# Tuning a minibinder against precorrin-2 dehydrogenase

The target is precorrin-2 dehydrogenase from Clostridium.

Target sequence: MFKDNKEHIYGEEIDYSFISLLSNKINIGVIGGGRAGFIKIKHFLKTGCYVEVISKDFCEEVISLCEEFKGRLILIKSEFNYEFLENKHLILITTDDREINDNIKRYCDRNYKIYIESSSFKNGIGVIPVQRNLKNITFALNTKGGNPKGSVMLANKVQDLLEDYDDFIGLTTNIRNKAIKISKYKKEIIDFISCDDFKFFCDNHKEELVLKLYFEEEILNKLI

Starting minibinder: MDELSAKEIKALIRLSIRQVSPGFKKYSKIIEKLLDRLGEKYSDPRVKKAIKFFKELLKSDDEELRKFARKRISKILEDGITEEDFEE

This is the structural model for those sequences.
């Protein structure tokens, strides 16, 4: 019986804990400037993070990101040093040197730095999910067993569903934000607008008409 | 309001019912008016009889009867009218 075997227990099930990071407050540190990291570097830039990459050399794909994401990407042509990690919220390890990677991971573990290893999702603490960004909605999806094609297929289906609600969420978020300022009626208003029947009228551009039927003009003028 | 379709009237009835706690009368008059408008969209006398029955239940002082009416109206709006709706 091998109750205390970390590797045996660790390899049987994978769970994830999701958080949403405010990307404009996040500085990503990347070790390595080659192709192995390109997709992940681009992901963090596209979502609005600040990214710094330390490497002796940079591939064309990574260099091209500087023009596209000017002001959010810094390339540091240098040998790796641990001072690079000190001011980073999240670390992306993209080198193929096992000993260097293990040393960086040990440093991150001791210093409670979250890190992602480009070569294998099981070797880091974090994994980049499939992420989709609509105008008013962001979602992410992982499969627990590592199924990239399955994740993309399901994300496409979820995105199709959410696109039908994107404008509705934007509209009702605006109404909700105004309703919070009317403490007496805020719960009633929020409950009223948070349903598919109200969405039906929003989709037909009749949301004001419906609100006029149920709320006094004084209240209505504060919402719209 | 006079140009509302049956689908729009049903949606307004569901919105009204959803906001009311069991037994709360706040939207009963709106629901009654919308039920009348819905009844005008149908020639089937069974629909008109059902609407009259539920209007009477919504006016009741008995909270359990009002709660029953709300649940029954919601089901009818999703599934359509059944023979059981006319037996009571």
């Amino acid at each position: 019986m091998f109750k205390d075997n970390k590797e045996h227990i660790y390899g049987e099930e994978i769970d994830y804990s999701f958080i949403s990071l405010l990307s404009n407050k996040i500085n990503i540190g990347v070790i390595g400037g080659g192709r192995a990291g390109f997709i992940k570097i681009k992901h963090f830039l596209k979502t609005g993070c600040y990214v710094e990459v330390i490497s002796k050399d940079f591939c064309e794909e990574v260099i091209s990101l500087c023009e596209e994401f000017k002001g959010r990407l810094i390339l540091i042509k240098s040998e790796f040093n641990y001072e690079f990690l000190e001011n980073k919220h999240l670390i992306l390890i993209t080198t193929d040197d096992r000993e260097i990677n293990d040393n960086i991971k040990r440093y991150c573990d001791r210093n409670y730095k979250i890190y992602i290893e480009s070569s294998s999702f099981k070797n880091g603490i974090g994994v980049i999910p499939v992420q989709r960004n609509l105008k008013n909605i962001t979602f992410a999806l992982n499969t627990k067993g590592g199924n990239p094609k399955g994740s993309v297929m399901l994300a496409n289906k979820v995105q199709d569903l959410l696109e039908d609600y994107d404008d509705f969420i934007g509209l009702t978020t605006n109404i909700r934000n105004k309703a919070i300022k009317i403490s007496k009626y805020k719960k009633e208003i929020i409950d009223f607008i948070s349903c598919d029947d109200f969405k039906f009228f929003c989709d037909n551009h009749k949301e004001e008409l419906v609100l006029k039927l149920y709320f006094e003009e004084e209240i209505l003028n504060k919402l719209i | 309001m006079d140009e509302l379709s049956a689908k729009e009237i049903k949606a307004l009835i569901r919105l009204s019912i959803r906001q009311v706690s069991p037994g709360f009368k706040k939207y009963s008059k709106i629901i009654e008016k919308l039920l009348d408008r819905l009844g005008e969209k149908y020639s089937d006398p069974r629909v008109k009889k059902a609407i009259k029955f539920f209007k009477e239940l919504l006016k009741s002082d008995d909270e359990e009867l009002r709660k029953f009416a709300r649940k029954r109206i919601s089901k009818i709006l999703e599934d359509g009218i059944t023979e059981e709706d006319f037996e009571e």

Every structure here is predicted, and every effect on binding is computed from those structures rather than measured.

## Helix 1 and the target's aromatic patch

What happens with L12→Q + Q19→M, both in the binder's helix 1?

Result: Predicted affinity decreases sharply. In the parent sequence, L12 nestles against the target's F201, V210 and L213, while Q19 meets target F192. The mutant cannot be placed reliably. A polar glutamine plausibly suits the greasy site at position 12 poorly, though this design does not separate the mutations.

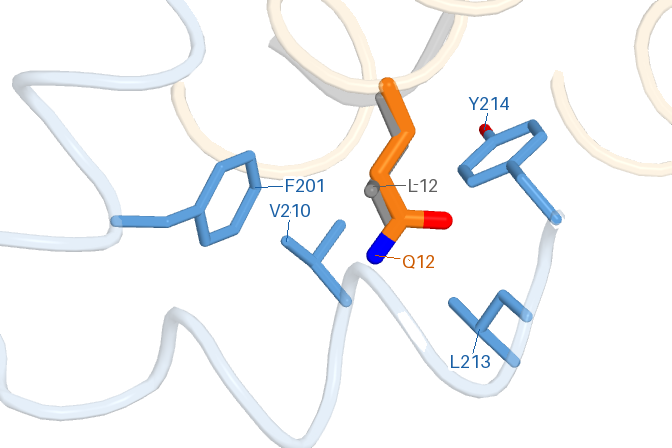
L12→Q beside target F201, V210, L213 and Y214, with the old side chain gray, the new one orange and target residues blue. Dashes in these pictures mark polar contacts in a single prediction; only those that persist from model to model count as bonds in the text.

How does L12→Q fare in different company, as E8→D + L12→Q + Y27→F?

Result: This design also ranks far worse, and its binding position is uncertain. Binder E8 originally forms a salt bridge with target K206, and binder Y27, in helix 2, hydrogen-bonds to target E188. Aspartate keeps the charge, but phenylalanine lacks tyrosine's hydroxyl, adding another possible cost.

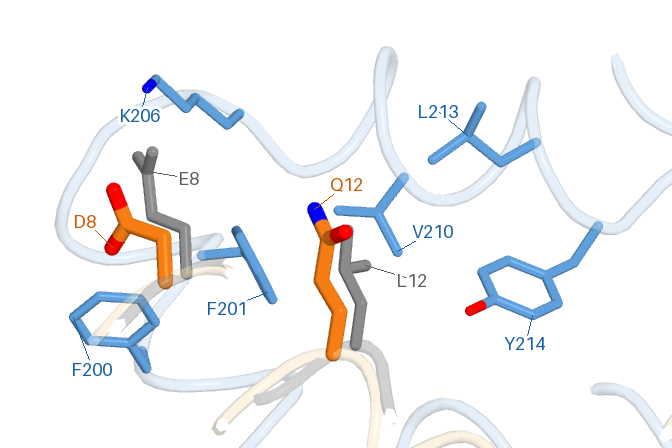
L12→Q and E8→D, overlaid on the parent pose, near target F200, F201, K206 and V210.

What about K7→R + L34→Y, in helices 1 and 2?

Result: Predicted affinity decreases. Binder K7 rests on target F200, while binder L34 only grazes target Y214. Both replacements are bulkier, but no dependable complex emerges, and the old contacts do not explain the loss.

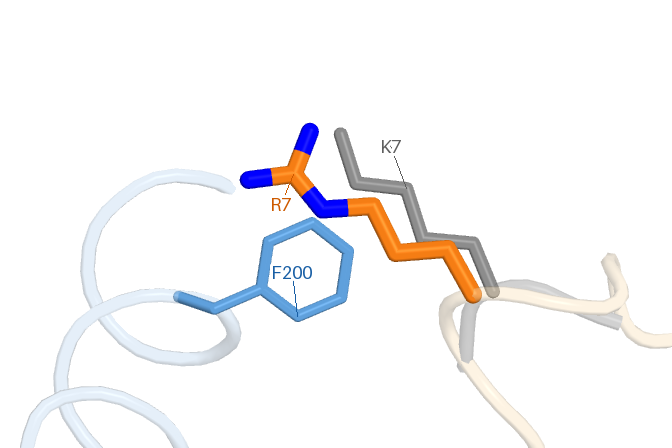
K7→R next to target F200.

Where does L12→Q + Y27→F + F54→V land?

Result: It ranks far worse, with no trustworthy placement. Binder F54, in helix 3, has no stable contact with the target, so any effect there may act through the fold. Every design carrying L12→Q has dropped steeply, which suggests, without isolating it, that this position needs a nonpolar side chain.

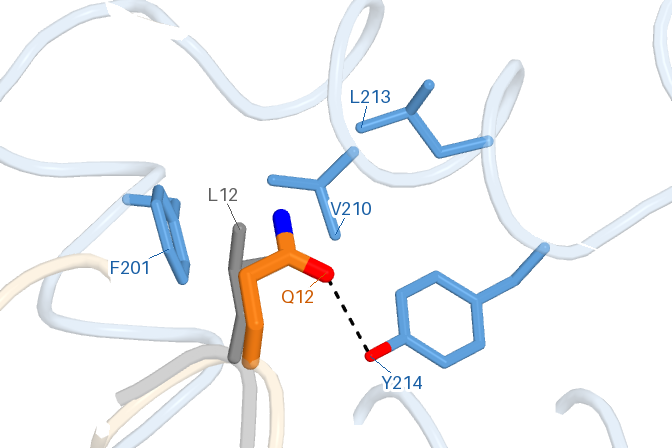
L12→Q among target F201, V210, L213 and Y214.

What do you expect from E8→D + L15→I + Q19→M, all along helix 1?

Result: Predicted affinity increases greatly, and this design becomes the parent sequence. Binder D8 keeps the salt bridge to target K206 and the contact with F201, but leaves F200. Binder I15 holds target F192, D197 and F201 while giving up F198. Where Q19 packed only against target F192, M19 also lies along E188 and D191.

Nearby, binder R18 gains a hydrogen bond to the target's F192 backbone, binder F24 settles against target K187 and E188, and binder L12 loses target L213. Flexible, nonpolar methionine may cover the aromatic ring and neighboring side-chain carbons better than glutamine. Still, the credit belongs to the set, and Q19→M did not rescue L12→Q earlier.

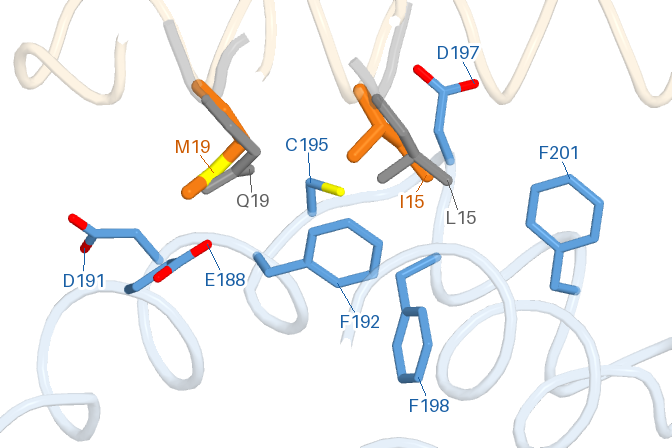
L15→I and Q19→M with target E188, D191, F192, D197 and F201.

## Helix 2 and the N-terminal loop

What do the tryptophans of L4→W + I30→W do to this new parent sequence?

Result: The design ranks far worse. Binder L4, in the opening loop, only brushes target L209 and L213, while I30 in helix 2 leans on target Y214. The large rings may not fit, although the modelled complex is too uncertain to show a clash.

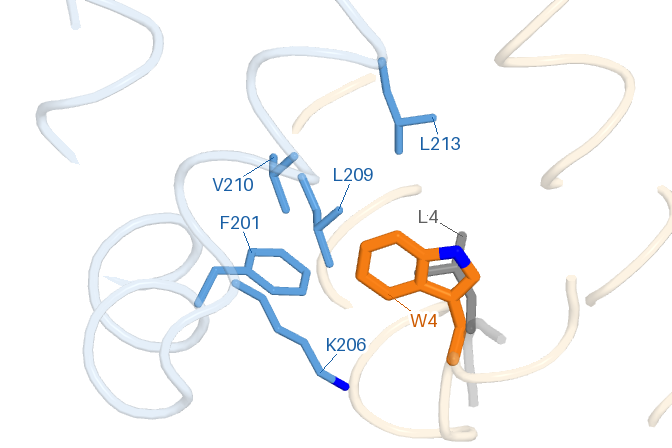
L4→W near target F201, K206, L209, V210 and L213.

How about the helix 2 neighbors K26→R + Y27→F?

Result: A large decrease in predicted affinity follows. Binder R26 keeps the hydrogen bond to the target's Y214 backbone, but trades the E188 salt bridge for contact with Y185. Binder F27 still touches target Y214, yet loses the hydrogen bond to E188 and the packing against E188 and F192.

Elsewhere, binder R18 and F24 lose target F192 and K187 respectively, while binder I15 picks up target C195. Helix 2 letting go of E188 is a likely cause of the drop.

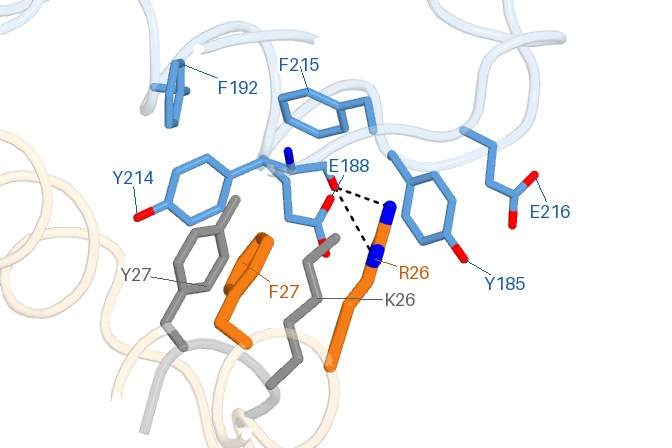
Y27→F and K26→R with target Y185, E188, F192 and Y214.

Which way does I15→L + K26→E + Y27→F move the prediction?

Result: It ranks far worse, and no convincing arrangement is found. Binder position 15 merely regains its starting leucine. However, E26 puts a negative charge where lysine paired with target E188, and F27 removes the hydroxyl that bonded to the same carboxylate. Repulsion and a missing hydrogen bond could both contribute.

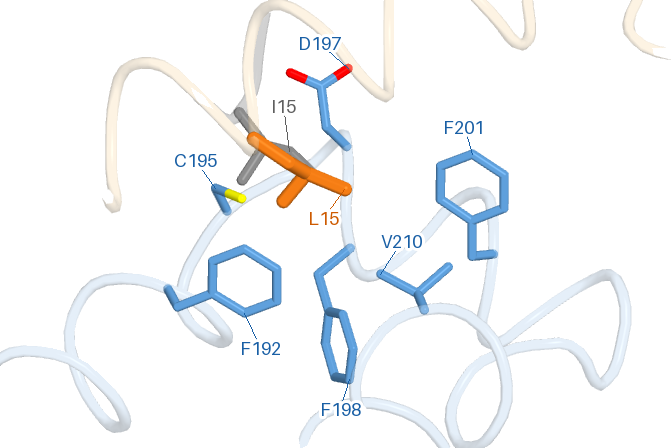
I15→L surrounded by target F192, D197, F198 and F201.

## Charged side chains along helix 1

What follows from M1→L + R18→E?

Result: Predicted affinity decreases steeply, leaving the binder's position unresolved. M1 has no consistent target contact in the parent sequence, but R18 hydrogen-bonds to the target backbone at D191 and F192 and lies against C195. Glutamate cannot donate those bonds and brings negative charge to an acidic surface, making it the likelier cause.

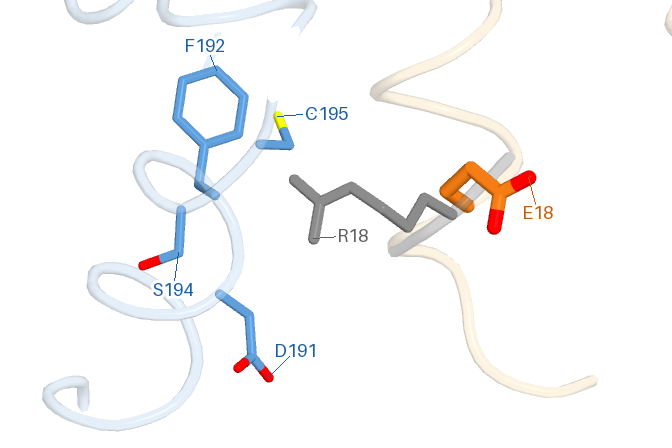
R18→E facing target D191, F192, S194 and C195.

And if the mutations are M1→W + D8→R + I15→K?

Result: The design ranks far worse and yields no reliable complex. Binder D8 pairs with target K206, which arginine would be expected to repel. Binder I15 sits against target F192 and F201, where burying a lysine could be costly even with D197 nearby. The tryptophan's share is unknown.

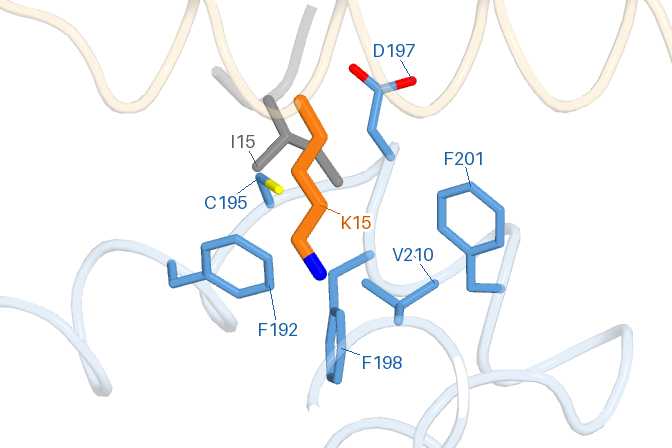
I15→K, superimposed on the parent pose, with target F192, D197, F198 and F201.

How does the interface respond to R18→K + M19→A?

Result: Predicted affinity decreases by a wide margin, and the new contacts cannot be read with confidence. Lysine preserves the charge of binder R18 but lacks its branched guanidinium group, which can span neighboring backbone carbonyls. Alanine has little of methionine's reach across target E188, D191 and F192. Either loss could matter.

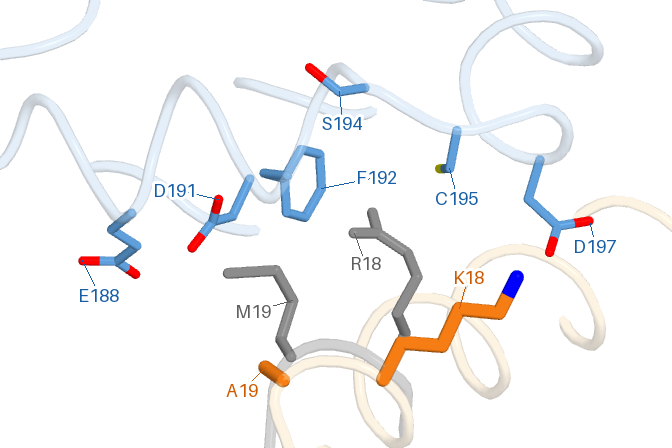
R18→K and M19→A, laid over the parent pose, near target E188, D191, F192 and C195.

## Around the target's E188, D191 and Y214

What would you predict for P22→K + K26→R?

Result: This design ranks better and takes over as the parent sequence. Binder P22, at the end of helix 1, only skims target K187 and D191, whereas K22 rests against D191. A positive side chain plausibly suits that acidic neighborhood.

Binder R26 retains both the salt bridge to target E188 and the hydrogen bond to the Y214 backbone. Its tolerance here, with Y27 intact, points toward Y27→F as the trouble in the earlier pairing.

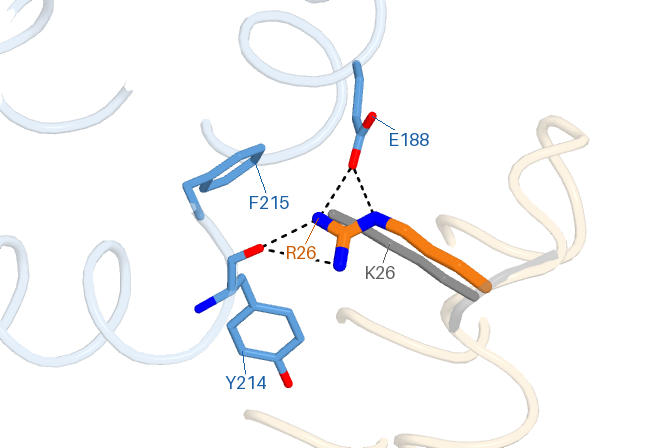
K26→R beside target E188, Y214 and F215.

Starting from there, what does L4→A + R18→I + R26→L do?

Result: It ranks far worse, with no clear binding position. In the parent sequence, R18 now bonds to the target backbone at D191 and S194, and R26 links target E188 and Y214. Nonpolar side chains can make none of these bonds, which probably matters more than trimming the binder's peripheral L4.

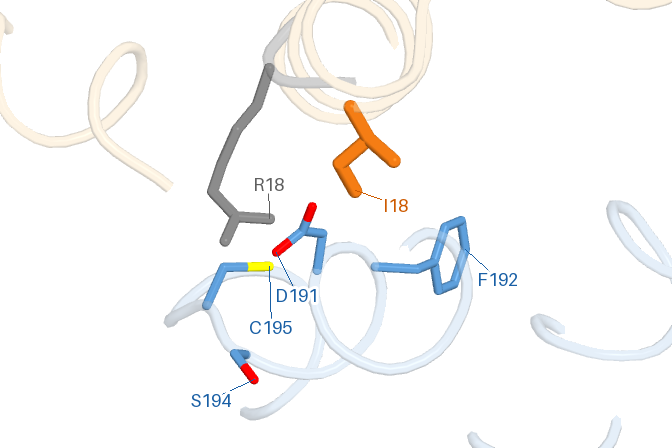
R18→I, overlaid on the parent pose, with target D191, F192, S194 and C195.

How does D8→E + L12→F + M19→L compare?

Result: Predicted affinity decreases greatly, despite several added contacts. Binder E8 keeps the salt bridge to target K206 and reaches F200, binder F12 adds target L213, and binder K22 gains a salt bridge to target D191. On the other hand, binder L19 lacks methionine's contact with target E188, and binder Y27 loses target F192. Those losses may outweigh the gains, but the contacts do not clearly account for so large a drop.

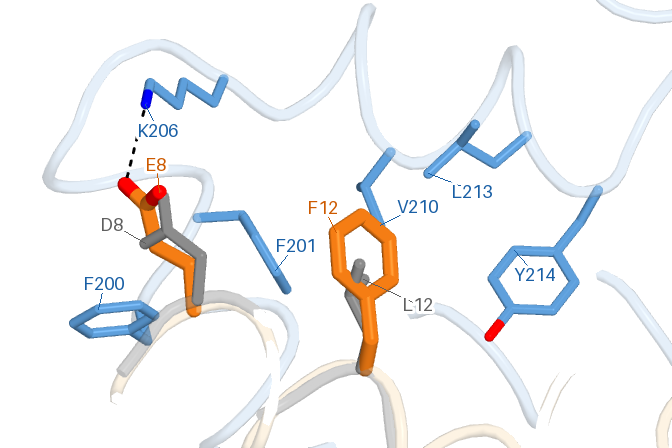
L12→F and D8→E against target F200, F201, K206, L213 and Y214.

What comes of L4→A + R26→N?

Result: The design ranks worse. Neither new side chain keeps a lasting contact with the target. Binder L4 had little to lose, whereas short, neutral N26 gives up arginine's bonds to target E188 and Y214, the more likely explanation. The steeper fall with L4→A + R18→I + R26→L fits an important role for binder R18, though position 26 differs too.

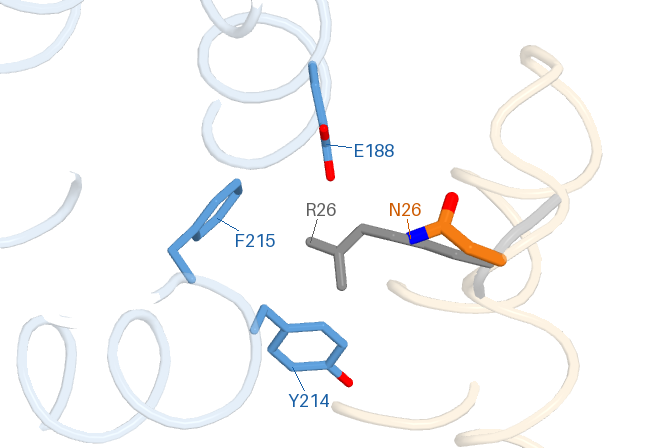
R26→N near target E188, Y214 and F215.

## The whole interface

The best design carries E8→D + L15→I + Q19→M + P22→K + K26→R. It ranks far better than the start, and its interface is predicted with confidence.

Its sequence: MDELSAKDIKALIRISIRMVSKGFKRYSKIIEKLLDRLGEKYSDPRVKKAIKFFKELLKSDDEELRKFARKRISKILEDGITEEDFEE

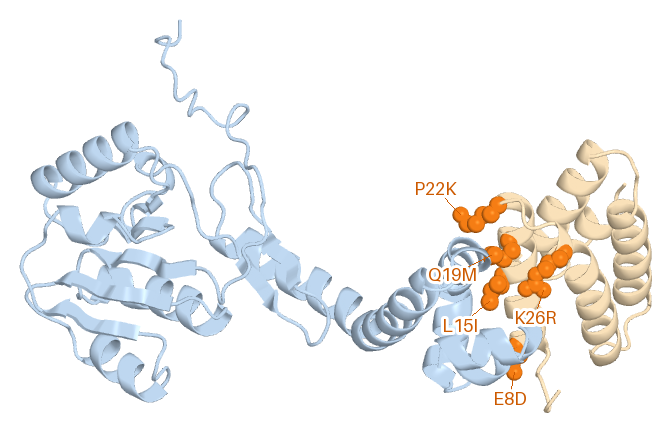
The whole complex, with the target pale blue, the binder pale orange and side chains that differ from the start as orange spheres.

So what does this target want? Because the mutations came in groups, preferences at single positions remain inferences. The predictions favor a nonpolar stripe on helix 1, made of L12, I15 and M19, across the target's F192, F201, V210 and Y214.

Around that stripe they favor matched polar partners: an acidic binder D8 for target K206, arginine at binder position 18 for the target backbone near D191, and binder K22 beside that same aspartate. On helix 2, they favor a long positive side chain at 26 and tyrosine at 27, both engaging target E188 and Y214.

They disfavor designs that put polar or charged residues at binder positions 12 or 15, shorten M19, replace R18, or remove the charge at 26 or the hydroxyl at 27. Added aromatic bulk at 4, 12, 30 or 34 likewise appears only in designs with lower predicted affinity.